An asparagine in a short loop, between an exposed strand and a helix, marked the site studied on coenzyme PQQ synthesis protein D (PqqD) from Candidatus Daviesbacteria. The binder was a nanobody, numbered here sequentially along its chain. All structures and outcomes below were computed predictions, untested by experiment.

Target sequence: MKYKINKGFITQKIGGKVTIFAGEESTLFTLNDTGAYIFQGIKLGWDKEKIISKLISIYDITEADAKKDLKLFIETLLEKNILAVK

Starting nanobody: QVQLVESGGGLVQAGGSLRLSCAASGFTFRNKIVHWYRQAPGKEREWVAAIIGLLGLIHYADSVKGRFTISRDNAKNTVYLQMNSLKPEDTAVYYCNVEEVPDDGRRINYWGQGTQVTVSA

Computed backbone of the complex, before any changes:
Amino acid sequence: MKYKINKGFITQKIGGKVTIFAGEESTLFTLNDTGAYIFQGIKLGWDKEKIISKLISIYDITEADAKKDLKLFIETLLEKNILAVK
Amino acid sequence: QVQLVESGGGLVQAGGSLRLSCAASGFTFRNKIVHWYRQAPGKEREWVAAIIGLLGLIHYADSVKGRFTISRDNAKNTVYLQMNSLKPEDTAVYYCNVEEVPDDGRRINYWGQGTQVTVSA
């Protein structure tokens, strides 16, 4: 996976949810447990295939649905400038 | 046919709570962006909250942070907006919106009919 988390975003686990803070803008986003897990995988450099495999296992869904959901997740994080293409 | 039906609106006193529901038919909320919007009389429609995909990326408008909670029940194909500590300025028609981006890059938007929320002083 060729993404990095942009500087100025930090994550903190609060009450079982991961919150993404944009320090200068005071923007808050939350993730469910699976979203936090996948986000950490992105930080660790997991490739797309590994992430898709995890989603299939966790949700018992088709590969096509896992690909769509990962695409949506990544594109949203790119749009919000939380991620950047490396 | 794709349909979105909002429910749970009503009249409530300031400080009270309501839970709005948006039930979908003809598609699933999985891998979709689901928004709540609201429109007060004489004002532009404003964005309230979103829940994005199975990974549950959630974002709120500043005016509702800490008071409103968006959630999704995939088994019921329903998205909720839990509204606590309601204020008179929350009075509006609340709309459910689903945004889908198919592989061809087109944006498809579906809207519900809306449900009225009225908060009295």

That asparagine was target Asn32. The nanobody's CDR2 lay beside it, pairing with the strand at target Thr30 and reaching the nearby helices. Each variant was built on and compared with the working design, the best so far, and its substitutions were dropped unless noted.

## Asn31→Lys

Asn31 in CDR1 only grazed target Asp65 and Asp69. With Asn31→Lys, predicted affinity fell sharply. No reliable complex emerged, despite the nearby acids, and the slight original contacts did not explain why.

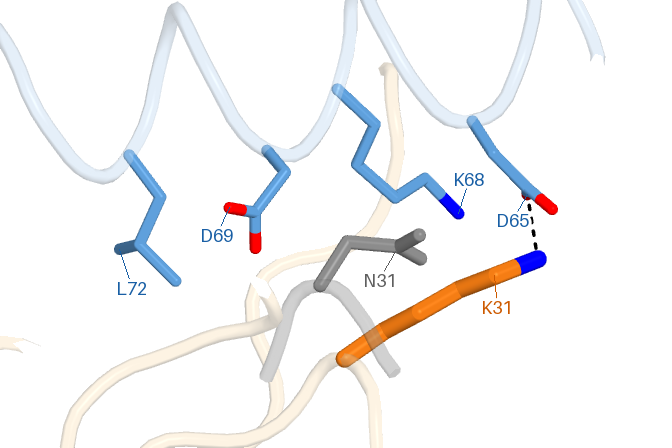
Asn31→Lys near target Asp65, Lys68 and Asp69, with the old side chain gray, the new one orange and target residues blue. In every panel, a dashed line is a polar contact in that particular model; the text goes by what most predictions agree on, which may be fewer bonds.

## Gly56→Ser

Gly56 in CDR2 brushed target Thr30, Leu31 and Asn32. Under Gly56→Ser, predicted binding was better. Serine packed against target Asn32 and hydrogen-bonded to it, probably by offering a small polar group where glycine had none. Ser56 entered the working design.

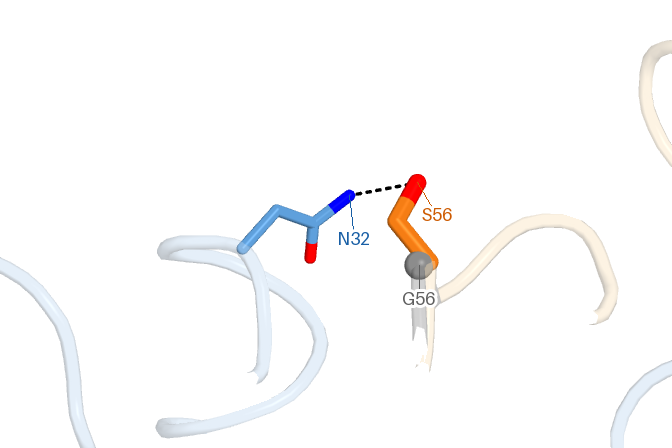
Gly56→Ser beside target Asn32.

## Leu54→Phe

Leu54 in CDR2 rested on target Tyr59 and Asp69, with a backbone hydrogen bond to Asn32. The Leu54→Phe variant was modelled as a looser binder. The hydrogen bond survived and binder Leu57 reached target Phe73, but packing on target Tyr59 and Ile38 was lost. The ring may have fitted poorly among its current neighbours.

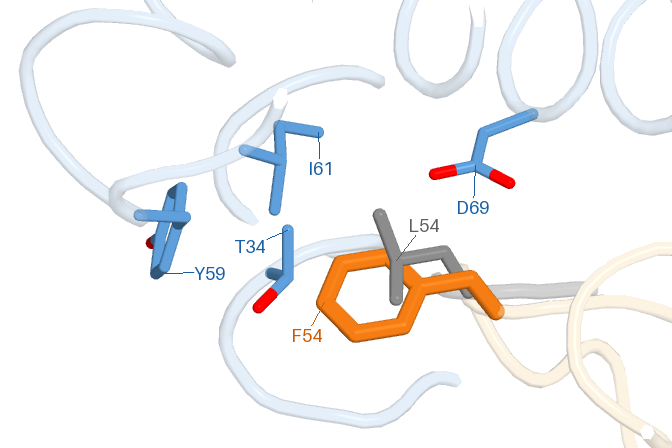
Leu54→Phe near target Tyr59 and Asp69.

## Leu55→Ile

The binder's Leu55 in CDR2 sat against target Thr34, Gly35, Ile38 and Phe73. Leu55→Ile seemed to hurt predicted binding. Isoleucine left target Thr34 but reached Leu55, Asp69 and Leu70, and made backbone hydrogen bonds to Asn32, Gly35 and Asp69. These added contacts left the decline unexplained.

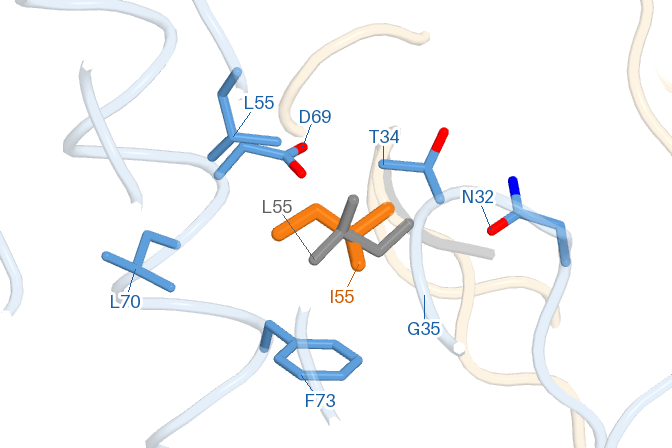
Leu55→Ile among target Gly35, Leu55, Leu70 and Phe73.

## Gly53→Phe/Leu55→Phe/Leu57→Ser/Glu100→Gly

In CDR2, Gly53 skimmed target Leu72, Leu55 occupied the pocket by target Phe73, and Leu57 covered target Phe29, Leu31, Thr76 and Leu77. Glu100 in CDR3 had no steady partner. With all four replaced, computed affinity dropped steeply. The model found no dependable placement; crowding or lost hydrophobic packing could have contributed, but no substitution was isolated.

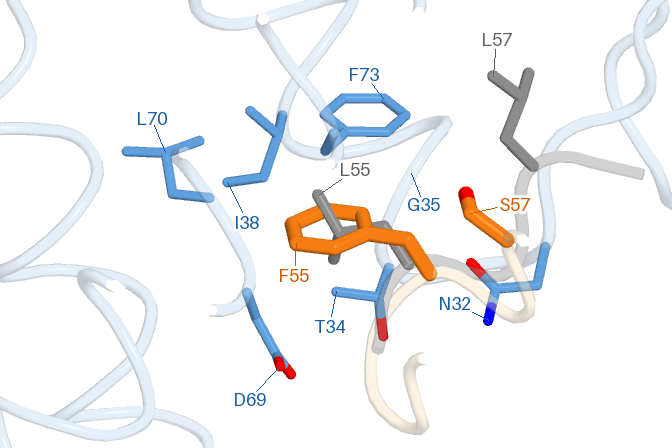
Leu55→Phe and Leu57→Ser, with target Asn32, Ile38 and Phe73.

## Leu55→Ile/Ile58→Trp

Binder Leu55 lay in its pocket, while Ile58 in CDR2 paired backbone to backbone with target Thr30. Under this pair, predicted binding was far worse, and the docking became uncertain. Ile55 alone had cost less, which cast suspicion on the bulky tryptophan.

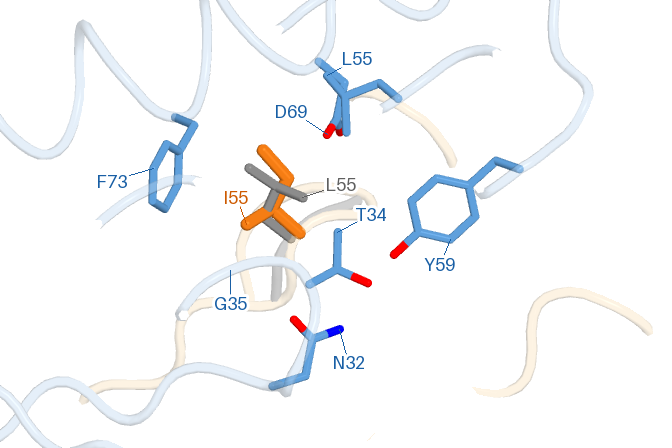
Leu55→Ile near target Thr34, Gly35 and Phe73.

## Gly53→Glu

Gly53 had only a glancing contact with target Leu72. The Gly53→Glu variant was predicted to bind much more loosely, with no convincing pose. As the earlier phenylalanine variant also suggested, the loop may have needed glycine's small size or backbone freedom.

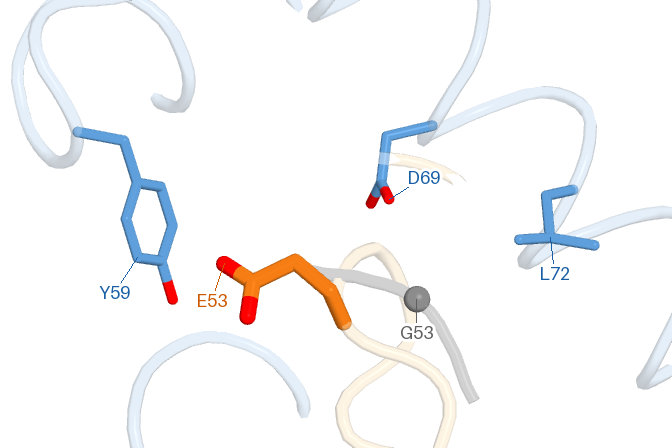
Gly53→Glu laid onto the earlier pose, near target Tyr59, Asp69 and Leu72.

## Ile58→Trp

Ile58 held target Thr30 through its backbone. On its own, Ile58→Trp appeared to hurt modelled binding badly. No trustworthy complex formed, so in this version of the loop the large ring may have disturbed the strand pairing.

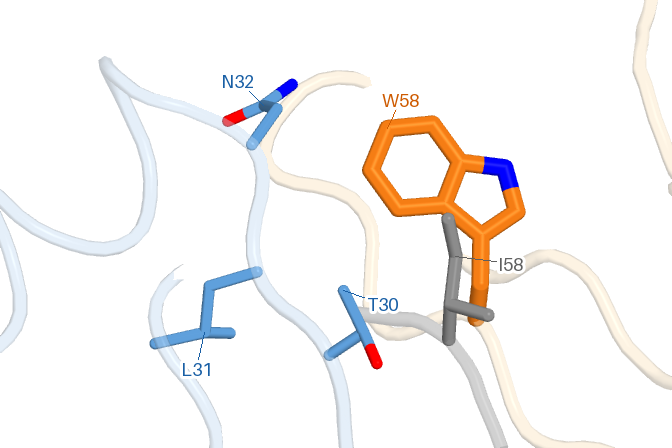
Ile58→Trp beside target Thr30, Leu31 and Asn32.

## Leu57→Ser/Ile58→Ser

Leu57 covered the patch around target Phe29 and Leu77, and Ile58 paired with target Thr30. With serine at both, predicted affinity fell a long way. The binder had no settled position, plausibly because small polar side chains could not bury that largely hydrophobic surface.

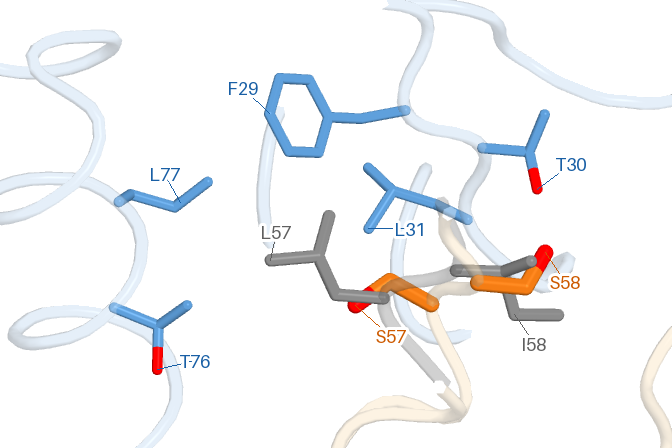
Leu57→Ser and Ile58→Ser laid onto the earlier pose, by target Phe29, Thr30 and Leu77.

## Leu54→Ile/Leu55→Met/Leu57→Ser/Ile58→Asn

These CDR2 residues met target Tyr59, Phe73, Phe29 and Thr30, respectively. Under the four substitutions, computed binding was much worse, and no pose was credible. Every variant carrying Ser57 had fared this way, though it never appeared alone.

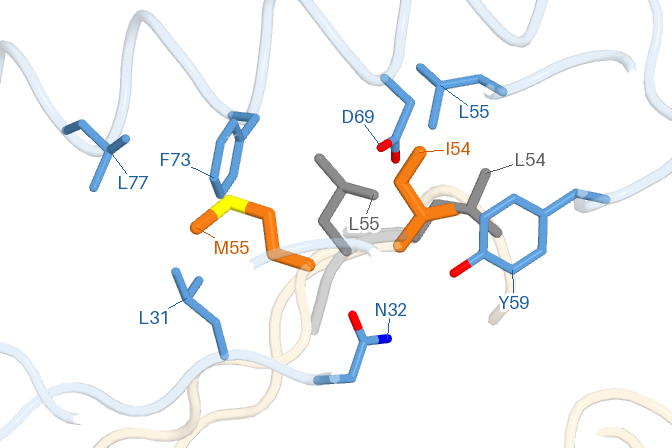
Leu55→Met and Leu54→Ile laid onto the earlier pose, near target Tyr59, Asp69 and Phe73.

## Leu54→Phe/Leu55→Ile/Ile58→Trp/His59→Trp

Binder Leu54, Leu55 and Ile58 met target Tyr59, Phe73 and Thr30, and His59 in CDR2 leaned on target Phe29. This variant was predicted to be a far tighter binder, and became the working design.

Phe54 packed on target Thr34, Tyr59 and Asp69, and Ile55 on target Thr34, Ile38, Leu55, Asp69, Leu70 and Phe73. Trp58 kept the strand pairing and lay along target Thr30, Leu31 and Asn32, while Trp59 spanned target Phe29, Thr76 and Lys80. Ser56 now bonded to target Asn32 through its backbone instead of its side chain.

Three of these substitutions had each hurt alone, so their value evidently depended on context. Trp59 may have anchored an arrangement that suited them, but it was never tried separately.

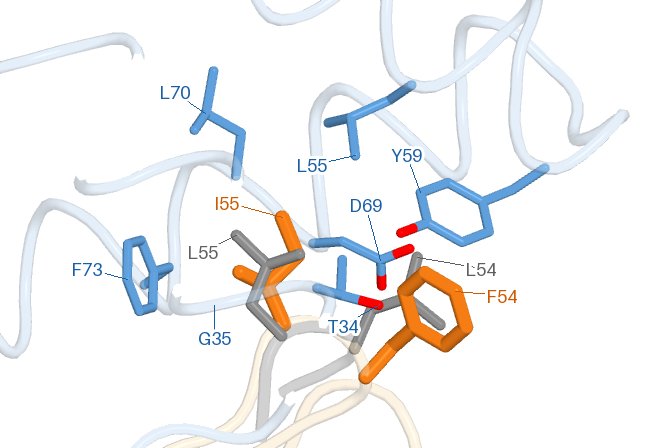
Leu55→Ile and Leu54→Phe among target Thr34, Tyr59, Leu70 and Phe73.

## Asn31→Gly

Asn31 lightly touched target Lys68, Asp69 and Leu72. Asn31→Gly seemed very damaging to predicted binding. Glycine made a backbone hydrogen bond to target Asp69, but binder Arg30 lost its salt bridge to that residue and Phe54 shifted toward target Ile61. Since lysine had also done poorly, asparagine may have helped shape CDR1.

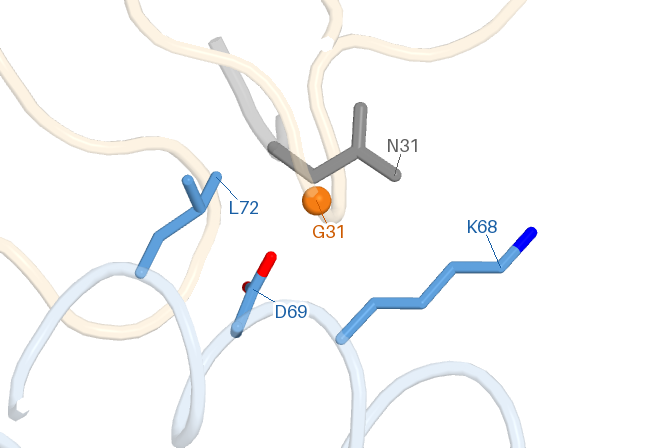
Asn31→Gly near target Lys68, Asp69 and Leu72.

## Ile55→Ala/Ser56→Ala

Ile55 filled the pocket between the helices, and Ser56 bonded to target Asn32. With two alanines, modelled affinity fell heavily. Ala55 reached only target Phe73, whereas Ala56 kept its packing and backbone pairing with target Asn32 but lost another hydrogen bond. The emptied pocket was the likelier cause, though neither change was isolated.

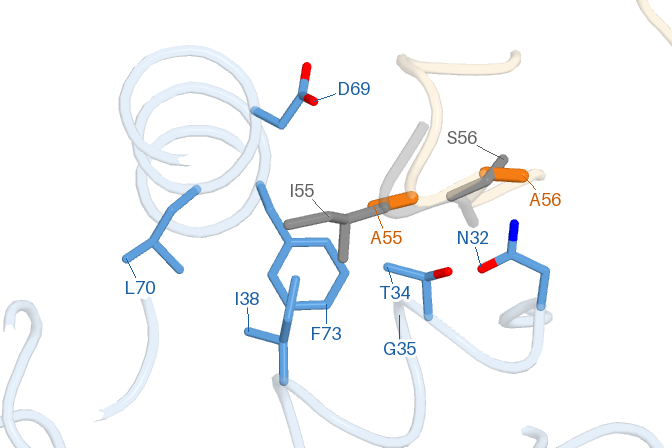
Ile55→Ala and Ser56→Ala with target Asn32, Ile38, Leu70 and Phe73.

## Lys32→Tyr

Lys32 in CDR1 just reached target Leu72. Under Lys32→Tyr, predicted binding was far worse. Tyrosine made the same faint contact, so the interface offered no explanation.

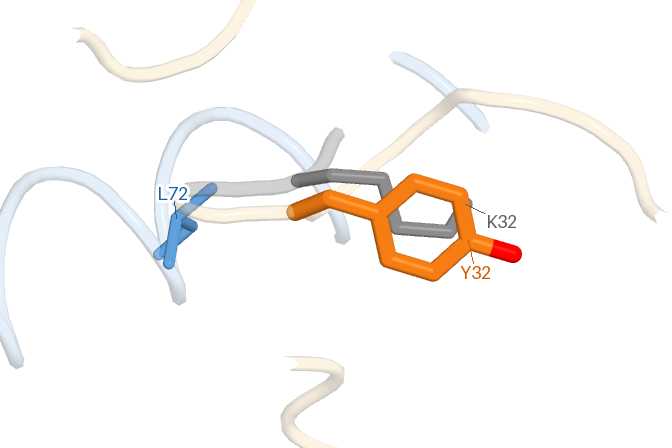
Lys32→Tyr near target Leu72.

## Phe54→His

Phe54 packed on target Thr34, Tyr59 and Asp69, its backbone bonding to Asn32. The Phe54→His variant was computed to bind much more loosely and could not be placed reliably. Leucine and phenylalanine had both docked, suggesting that histidine was too polar here.

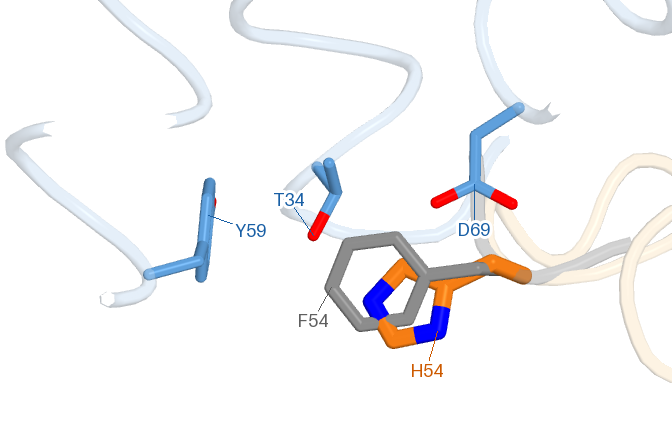
Phe54→His laid onto the earlier pose, by target Thr34, Tyr59 and Asp69.

## Ile52→Thr/Ser56→Thr

Ile52 in CDR2 lay on target Leu72, Phe73 and Thr76, and Ser56 held target Asn32 through its backbone. The pair seemed to help predicted binding and joined the working design. Thr56 added a side-chain hydrogen bond to target Asn32, and Asp103 in CDR3 gained a salt bridge to target Lys71. These may have outweighed the lighter contact of Thr52 and some packing lost by Phe54 and Ile55, but neither threonine could be credited alone.

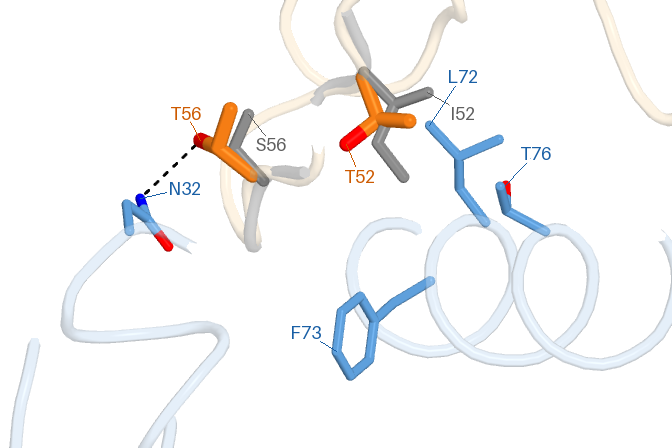
Ser56→Thr and Ile52→Thr with target Asn32, Leu72, Phe73 and Thr76.

## Asn31→Tyr/Ile33→Phe/Trp59→Arg/Val101→Leu

In CDR1, Asn31 grazed target Lys68 and Leu72, and Ile33 packed on the latter. Trp59 covered target Thr27, Phe29, Thr76 and Lys80, while Val101 in CDR3 brushed target Lys71 and Glu75. With these four substitutions, predicted affinity plunged and no clear complex remained. Trading a broad ring for a positive charge beside target Lys80 was one possible cause among several.

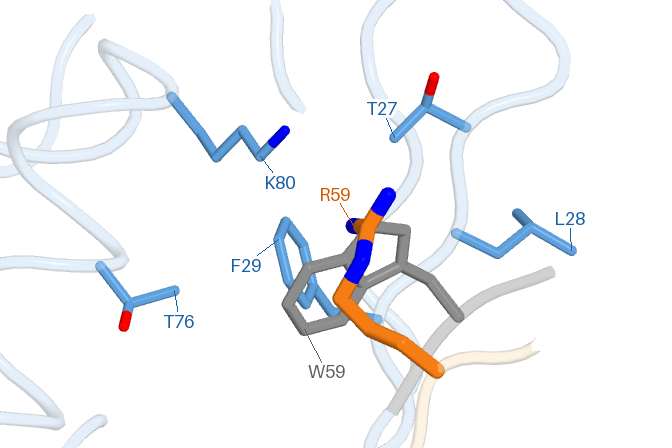
Trp59→Arg near target Thr27, Phe29, Thr76 and Lys80.

## Arg30→Asn/Arg107→Met

Arg30 in CDR1 and Arg107 in CDR3 formed salt bridges with target Asp69 and Glu79, respectively. Under this pair, modelled binding was much worse. Neither replacement found a steady partner, and small gains by Asn31 and Phe54 apparently could not make up for the lost charge pairs.

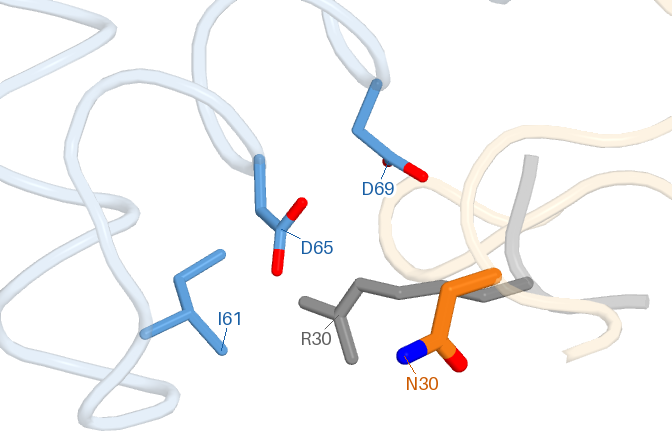
Arg30→Asn near target Ile61, Asp65 and Asp69.

## Leu57→Tyr/Asp103→Tyr

Leu57 packed on target Phe29, Leu31 and Leu77, and Asp103 paired with target Lys71. The double tyrosine variant was predicted to be a far looser binder, with no well-defined pose. Crowding at position 57, loss of the salt bridge, or both could have been responsible.

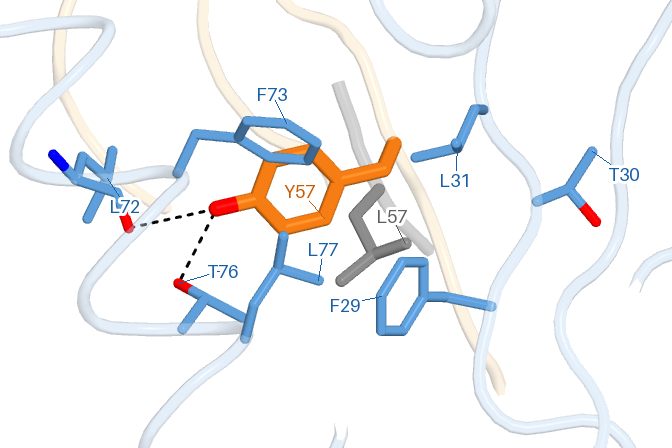
Leu57→Tyr among target Phe29, Leu31, Thr76 and Leu77.

## What the predictions favored

The best design carried Ile52→Thr/Leu54→Phe/Leu55→Ile/Gly56→Thr/Ile58→Trp/His59→Trp, all in CDR2. It had a confidently modelled interface and was predicted to bind far better than the start.

Final sequence: QVQLVESGGGLVQAGGSLRLSCAASGFTFRNKIVHWYRQAPGKEREWVAAITGFITLWWYADSVKGRFTISRDNAKNTVYLQMNSLKPEDTAVYYCNVEEVPDDGRRINYWGQGTQVTVSA

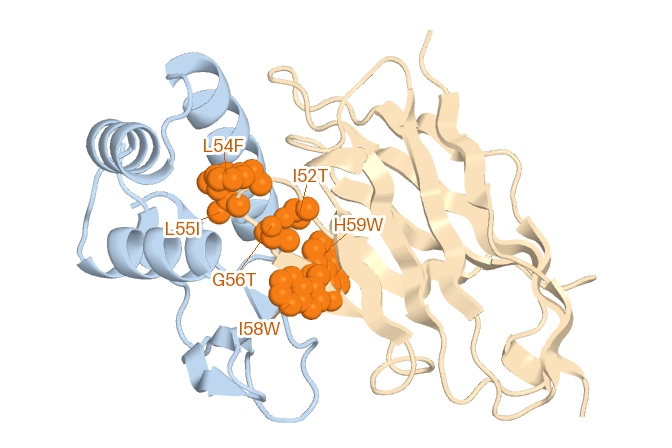
The whole final complex, target pale blue and binder pale orange, with side chains that differ from the start as orange spheres.

The predictions favored a CDR2 that paired its backbone with target Thr30 and Asn32, with a small hydroxyl side chain at binder position 56. Around that anchor they favored hydrophobic residues: Phe54 on target Tyr59, Ile55 in the pocket by Phe73, Leu57 on Phe29, Leu31 and Leu77, Trp58 along the strand, and Trp59 between Phe29 and Lys80. Phe54, Ile55 and Trp58 paid off only together with Trp59. At the rim, the preferred design matched target Asp69, Glu79 and Lys71 with Arg30, Arg107 and Asp103, although binder Glu99 remained close to the like charge of Glu79.

The models disfavored variants that shrank the hydrophobic core or made it polar, enlarged Gly53, or removed the rim salt bridges. Replacing binder Asn31 or Lys32 was also costly, however little they touched the target.